Student: The target is Ribonuclease VapC from Phyllobacteriaceae: MVIDASVAVPWLIETPFSASARRVRPALLLAPSLLLVETTNVLLRYVKIAGALPEPIASRLATLERVIGTFVDDRELLRSATDIAMDNNHKIYDCLYLALSLERGEPLATADRRLAALAEKLGVSVELVVAE

The starting nanobody is: QVQLVESGGGLVQAGGSLRLSCAASGRISSTYAMGWFRQAPGKEREFVAAIIWGDGTTYYADSVKGRFTISRDNAKNTVYLQMNSLKPEDTAVYYCAATGFLFDVKDDNWYAYWGQGTQVTVSS

Computed backbone of the complex, before any changes:
């Protein structure tokens, strides 16, 4: 199972998507190394608004790294992701997750409905995370 | 669960002004965003404006910058959209929305709560 930041962030902080995200419980989790950067960017936004989080960002990221069994270097995915982005007129960041799913034959979990639709078009099985 | 009720839509001549209001049914968390989206007939729903409840940070679509102002009244749990210098292309159903997931406040995908919409019609 490949996951993106729209699944990882709801695991780390409570959001309307968190109940659905917690039901994503496969034995093996994969992500591009980009996941850590995207997740950090979102968590920094919450710290800006709230002043601090109950648990520091560094601790939350360490938890995420322990839960995800394999990170794939973005550089290894970039050629395939670029082809997907060009062929589908879709942002490169999302296409790294699709490139990983295609390379490994793994389904994608995401809360992004546009990414989910593209994944299905490419023959990637999707577990859609929804607001509850 | 947040319920949202829009008001203030109507018919106005080009160059005119309207103020939309959106009342929330309960207290809004500081880490929520409230936003306005609009949909014209035959078009996709598009972002108009958003405000972060806690710190008052505002976001605008390029097509409305300088003409529209989003604001909030914390005591009334209400967000406002002041629309000035209205154009016929501003004609749409305007939807109030709320999100607790600050992934991208301009993307309707992240908004979990929606109003029924209010019609704005700008005649030439």
């Amino acid at each position: 199972m490949v996951i993106d930041a729209s699944v990882a962030v709801p695991w780390l902080i409570e959001t309307p998507f968190s109940a659905s995200a917690r039901r994503v419980r496969p034995a093996l989790l994969l992500a591009p190394s980009l996941l850590l950067v995207e997740t950090t960017n979102v968590l920094l936004r919450y710290v800006k608004i709230a002043g601090a989080l109950p648990e520091p960002i560094a601790s939350r990221l360490a938890t995420l790294e322990r839960v995800i069994g394999t990170f794939v270097d973005d550089r290894e995915l970039l050629r395939s992701a670029t082809d997907i982005a060009m062929d589908n007129n879709h942002k490169i960041y999302d296409c790294l997750y699709l490139a990983l799913s295609l390379e490994r034959g793994e389904p994608l979990a995401t809360a992004d409905r546009r990414l989910a639709a593209l994944a299905e078009k490419l023959g990637v099985s999707v577990e859609l995370v929804v607001a509850e | 669960q947040v319920q949202l009720v829009e008001s203030g839509g109507g018919l106005v001549q080009a160059g005119g002004s309207l103020r939309l209001s959106c009342a929330a049914s309960g207290r809004i968390s500081s880490t929520y965003a409230m936003g306005w989206f609009r949909q014209a007939p035959g078009k996709e729903r598009e972002f108009v404006a958003a405000i972060i409840w806690g710190d008052g940070t505002t976001y605008y679509a390029d097509s409305v910058k300088g003409r529209f102002t989003i604001s909030r009244d914390n005591a009334k749990n209400t967000v406002y959209l002041q629309m000035n210098s209205l154009k016929p292309e501003d004609t749409a159903v305007y939807y109030c929305a709320a999100t607790g997931f600050l992934f991208d406040v301009k993307d309707d995908n992240w908004y979990a709560y929606w109003g029924q919409g209010t019609q704005v019609t700008v005649s030439s």

All structures and binding effects here are predicted from modelled interfaces, not measured.

Numbering sequentially along each chain, what do the binder's CDR3 edits F103Y and A112L do?

Tutor: The predicted effect is positive, and both are carried forward. Y103 keeps the old packing against target A5 and V42 and the backbone hydrogen bond to R45, and adds S6. Binder A112 only grazes target P16 and A131, whereas the longer leucine rests against them. Elsewhere, binder T57 gains a hydrogen bond to target K48. Fuller packing probably helps, though neither edit can be credited alone.

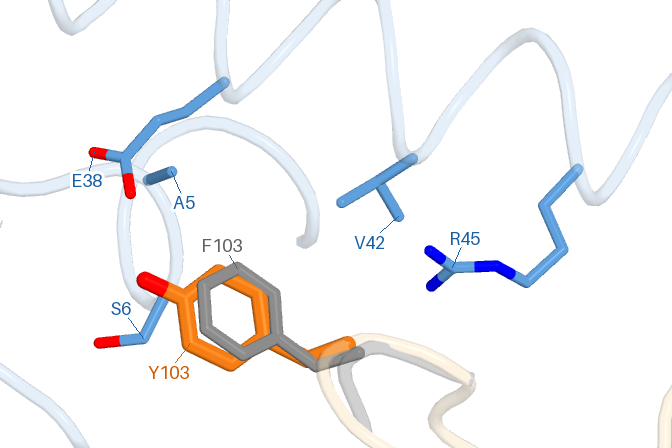
F103Y beside target A5, S6, E38, V42 and R45, with the old side chain gray, the new one orange and target residues blue. In every panel, a dashed line is a polar contact in that particular model; the discussion ignores those that don't recur across predictions.

Student: What about D104Q with W110L, both in CDR3?

Tutor: This mutant ranks far worse than the best design so far. Binder position 104 makes only marginal contact either way. W110, however, lies across target S6, F17, A111 and D112, and leucine retains only F17. Losing that broad aromatic surface is the likelier cause.

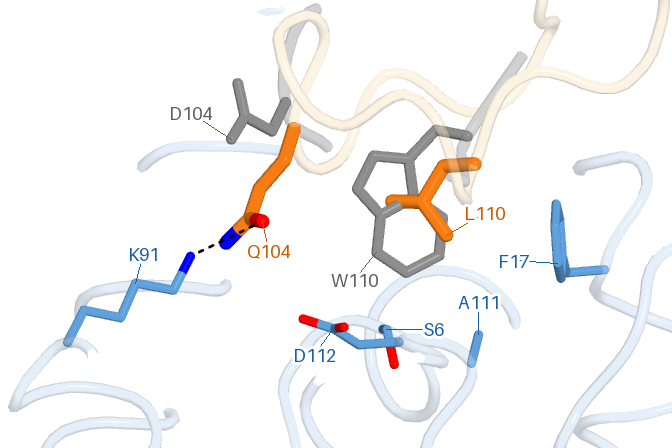
W110L and D104Q with target S6, F17, K91, A111 and D112.

Student: And S30D in CDR1 with D55G in CDR2?

Tutor: Predicted affinity is lower. Binder residue 30 just brushes target I49 before and after. Glycine gives up D55's light contact with target K48 and I49, and the bond from binder T57 to K48 disappears. The aspartate may help through its charge near that lysine, or glycine may loosen the loop.

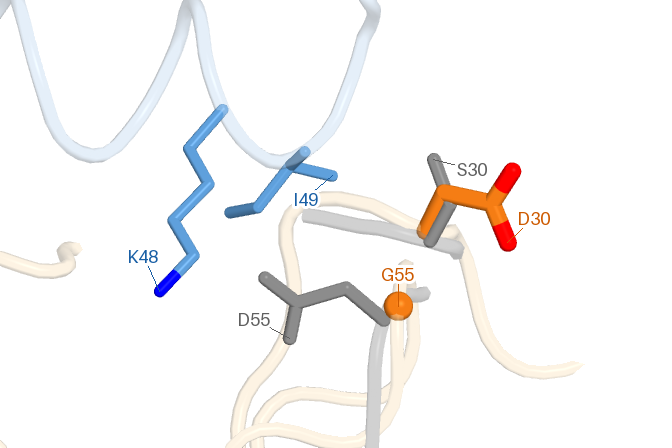
D55G and S30D with target K48 and I49.

Student: How does D55I fare alongside L102W in CDR3?

Tutor: It is expected to be a much weaker binder. Both new side chains meet target I49, but W102 loses leucine's packing and backbone hydrogen bond with target Y46. Binder T31 also shifts from Y46 to I49, and binder T57 loses its bond to target K48. The added bulk seems to draw the binder away from Y46.

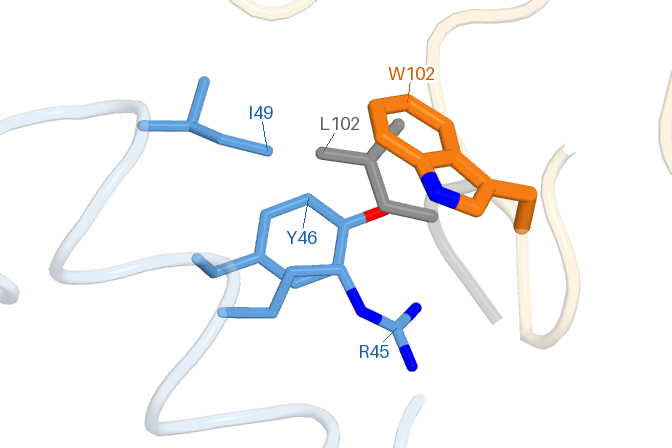
L102W with target R45, Y46 and I49.

Student: What happens with Y59D in CDR2 and G100V in CDR3?

Tutor: The predicted effect is strongly negative. No reliable bound structure emerges, so there are no new contacts to read. Beforehand, binder Y59 skims target R45, and binder G100 skims target P16 and Y46. A branched valine may not fit the space or backbone shape that glycine allows, but that is conjecture.

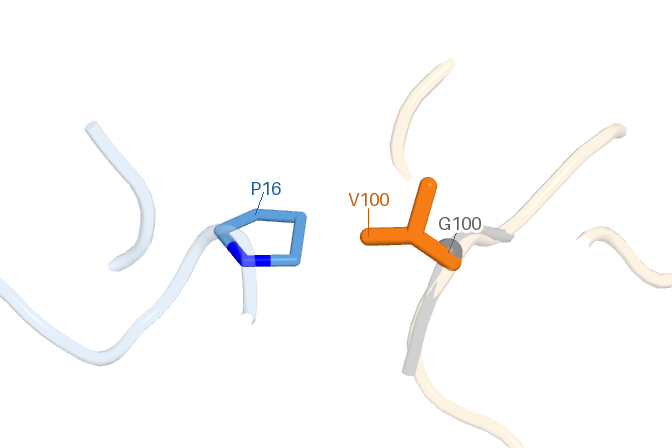
G100V laid onto the earlier design's pose, with target P16.

Student: Suppose T31F in CDR1 is paired with D55W?

Tutor: That ranks far worse, and the mutant cannot be placed on the target with confidence. In the best design so far, binder T31 sits against target Y46, while binder D55 lies at the edge of target K48 and I49. Large rings might crowd this helical patch.

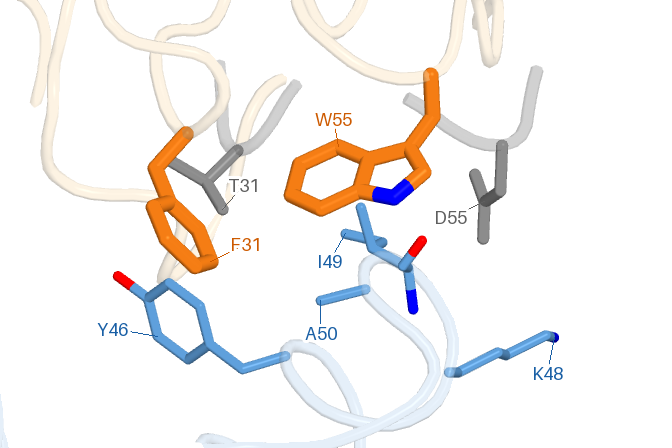
T31F and D55W with target Y46, K48, I49 and A50.

Student: What do D55Y and L112M give?

Tutor: Much lower predicted affinity, with no dependable binding geometry. Tyrosine removes the binder's negative charge near target K48, and a more flexible methionine replaces the leucine against target P16 and A131. Either could matter, but the old contacts don't explain so large a drop.

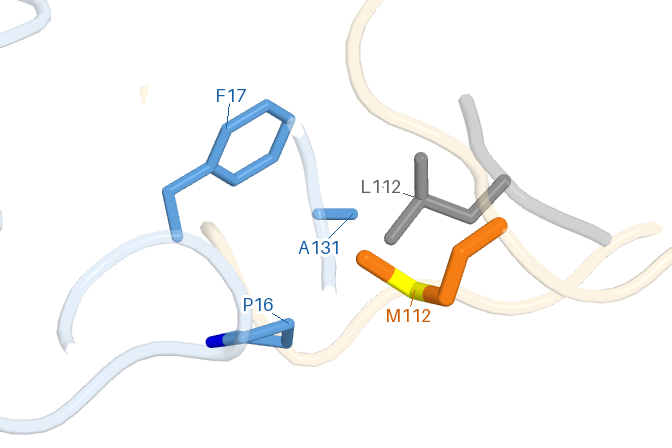
L112M with target P16, F17 and A131.

Student: How about L102I with W110F?

Tutor: This one is expected to be a weaker binder. I102 still packs against target R45 and keeps the backbone bond to Y46, but loses the backbone bond to R45 and the packing against Y46. F110 holds target F17, A111 and D112 but not S6, and binder T57 loses its bond to target K48. Both edits preserve hydrophobic character, which suggests that shape matters too.

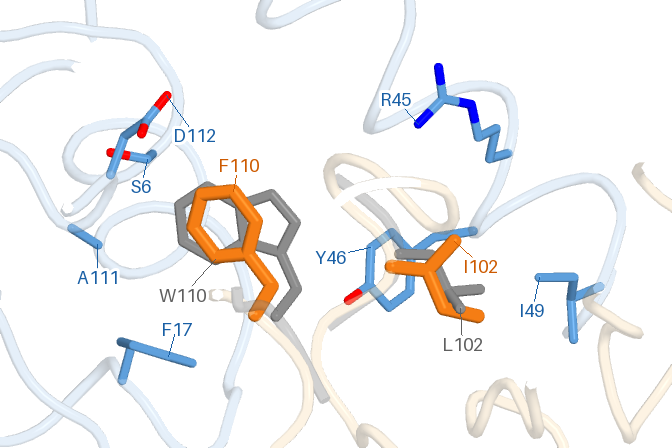
L102I and W110F with target S6, F17, R45, Y46, I49, A111 and D112.

Student: Where does I52H in CDR2, together with D104Y, rank?

Tutor: Far worse, and its placement is uncertain. Binder I52 makes a hydrophobic contact with target I49, which the more polar histidine may serve poorly. Binder D104 lies loosely beside target R45 and K91, so tyrosine adds bulk and removes a charge that could complement them.

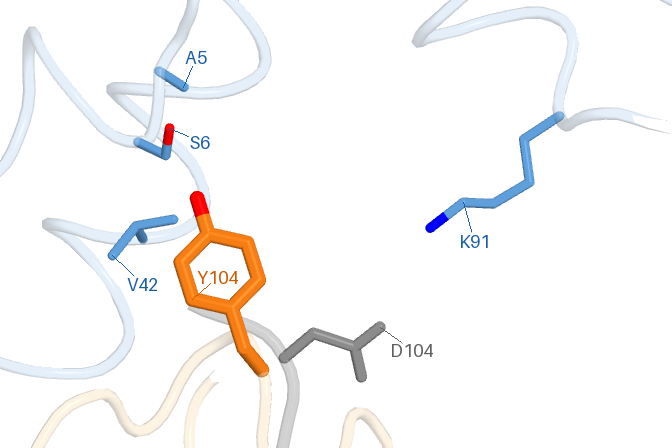
D104Y laid onto the earlier design's pose, with target A5, S6, V42 and K91.

Student: What comes of V105T and N109Q in CDR3?

Tutor: Predicted affinity is higher, so this mutant, with both edits, becomes the best design so far. Binder N109 hydrogen-bonds to the backbone of target A111 and leans on R113. Glutamine, a methylene longer, instead packs against target D112 and hydrogen-bonds to it and to the R113 backbone, although binder W110 loses target S6. Binder residue 105 has no lasting target contact in either form. Glutamine's reach is thus a plausible explanation, but an indirect effect of T105 can't be excluded.

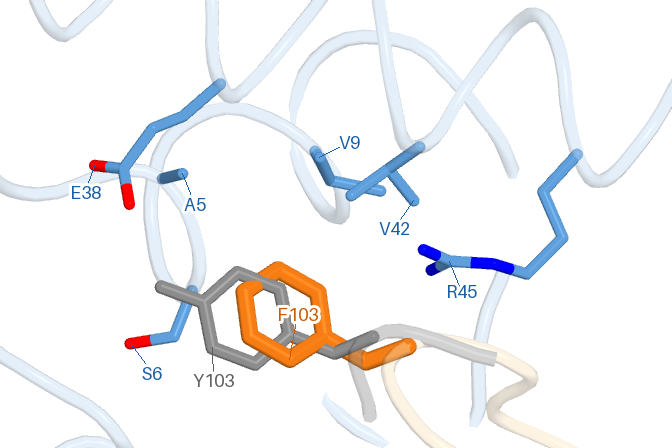
N109Q with target A111, D112, R113 and R114.

Student: That passes over D55S with Y103F, which comes just before it. How does that mutant compare with the design carrying only F103Y and A112L?

Tutor: It ranks far worse, has no trustworthy pose and is not carried forward. Binder Y103 contacts target A5, S6, V42 and R45, and phenylalanine removes its hydroxyl, while serine removes the charge near target K48. The starting design forms a modelled interface with F103, so that reversal alone seems an unlikely explanation.

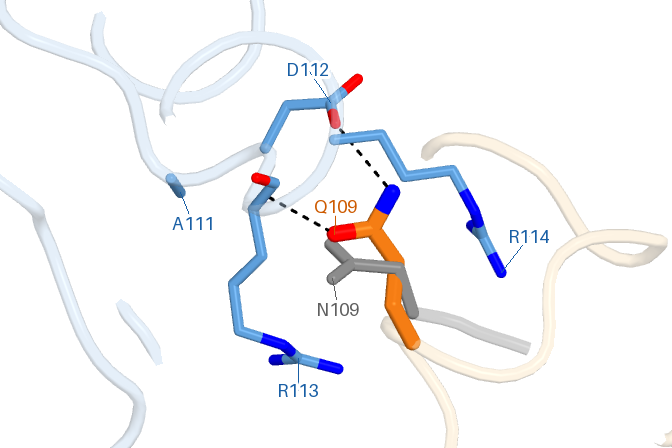
N109Q, from the V105T and N109Q mutant, with target A111, D112, R113 and R114.

Student: With T105 and Q109 in place, what do L102E and D104A do?

Tutor: Their predicted effect is strongly negative, leaving no credible bound arrangement. Binder L102 lies against target Y46, with backbone bonds to R45 and Y46, whereas binder D104 only grazes R45. Putting a charged glutamate in leucine's place may be costly even with an arginine nearby.

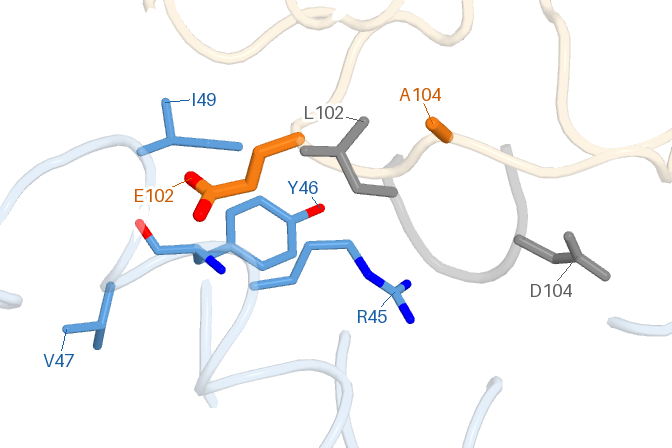
L102E and D104A laid onto the earlier design's pose, with target R45, Y46, V47 and I49.

Student: And G100P with L102Y?

Tutor: The mutant ranks worse. Proline reaches target P16 but loses glycine's backbone bond to Y46. Y102 engages target R45 while giving up leucine's hold on Y46. Binder F101 gains target Y46 and loses P10, and binder L112 loses target F17. A rigid proline and a larger ring appear to reseat the loop less favorably.

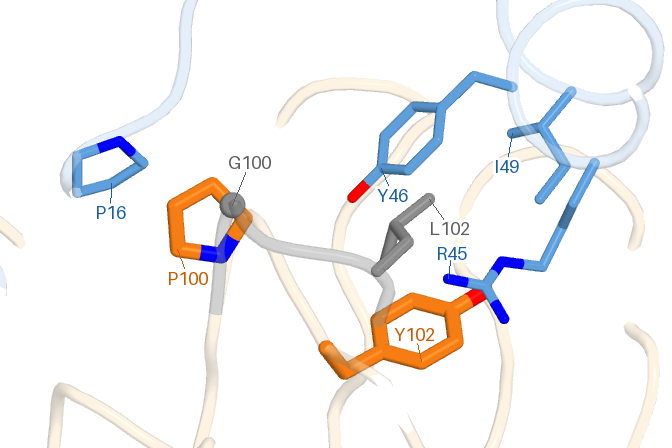
L102Y and G100P with target P16, R45, Y46 and I49.

Student: What is predicted for F101Y and L102V in CDR3?

Tutor: Much lower affinity. Binder F101 nestles among target V9, P10, T15 and F17, and tyrosine loses V9. V102 preserves leucine's contacts, but binder G100 loses its backbone bond to target Y46. The added hydroxyl may suit this largely nonpolar patch poorly, though valine could also disturb the backbone.

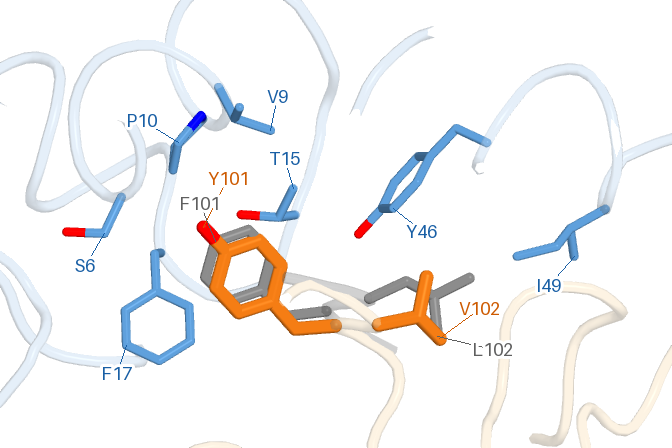
F101Y and L102V with target S6, V9, P10, T15, F17, Y46 and I49.

Student: How does F101I with L112R turn out?

Tutor: It is expected to be a far weaker binder, and its position on the target is unresolved. Isoleucine removes the ring from that same patch, while arginine puts a charge where binder L112 meets target P16, F17 and A131. Both plausibly undermine hydrophobic packing.

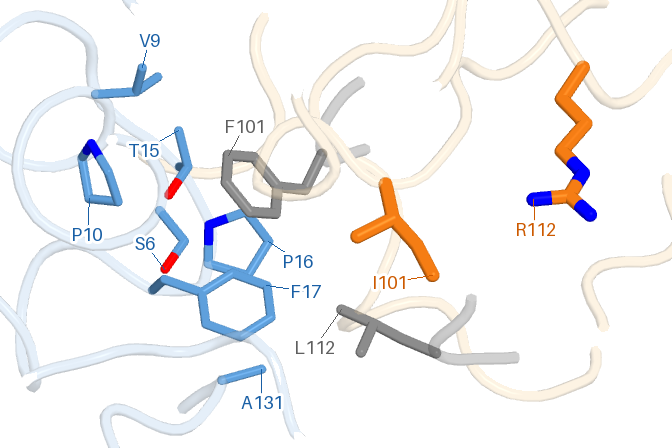
F101I and L112R with target S6, V9, P10, T15, P16, F17 and A131.

Student: What about Y103P and Q109D?

Tutor: Predicted affinity is far lower, with no reliable complex to inspect. Proline removes the ring that covers target A5, S6 and V42, and constrains a backbone that bonds to R45. Aspartate is shorter than binder Q109 and could repel its partner, target D112.

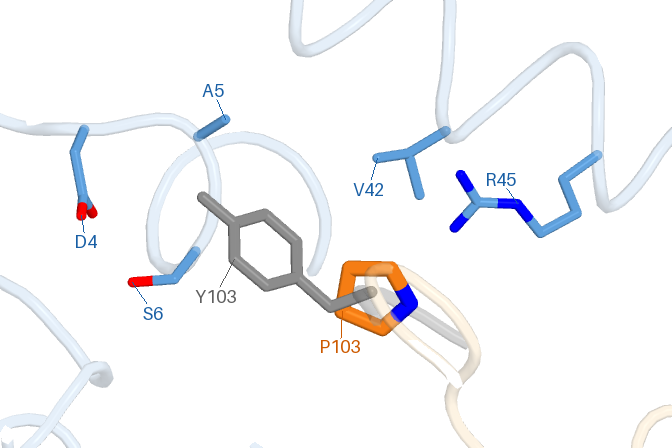
Y103P laid onto the earlier design's pose, with target D4, A5, S6, V42 and R45.

Student: Which design is best overall?

Tutor: The one carrying F103Y, V105T, N109Q and A112L, which ranks far better than the start and has a confidently predicted interface: QVQLVESGGGLVQAGGSLRLSCAASGRISSTYAMGWFRQAPGKEREFVAAIIWGDGTTYYADSVKGRFTISRDNAKNTVYLQMNSLKPEDTAVYYCAATGFLYDTKDDQWYLYWGQGTQVTVSS

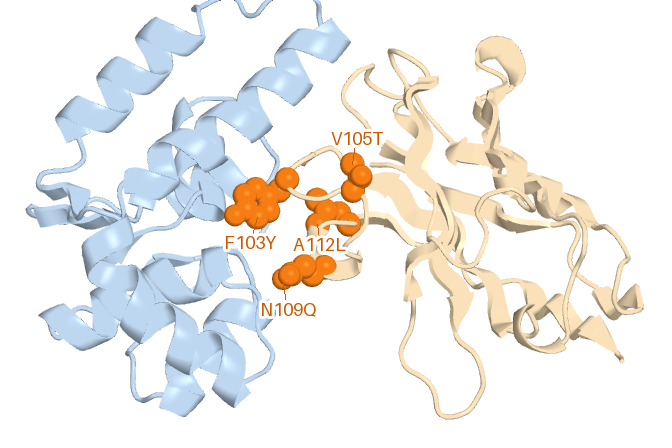
The whole final complex, with the target pale blue, the binder pale orange and side chains that differ from the start as orange spheres.

Student: So what does this target want from a binder?

Tutor: The predictions favor an interface carried mainly by CDR3. Its aromatic residues are F101 on target V9, P10, T15 and F17, Y103 on target A5, S6 and V42, and W110 on target F17, A111 and D112. They favor glycine at binder 100 and leucine at 102, which make backbone bonds to the helix bearing target Y46, and leucine at binder 112 against target P16, F17 and A131.

On the polar side, binder Q109 bonds to target D112 and R113, and the binder's acidic D107 and D108 form salt bridges with target R114. From the other loops, binder T31, I52 and T57 meet target Y46, I49 and K48, respectively.

The predictions disfavor shrinking the aromatic side chains, replacing binder D55, F101 or L102, adding charge at hydrophobic contacts, and putting proline at binder 100 or 103. Because the edits come in pairs, each preference for a single position remains an inference.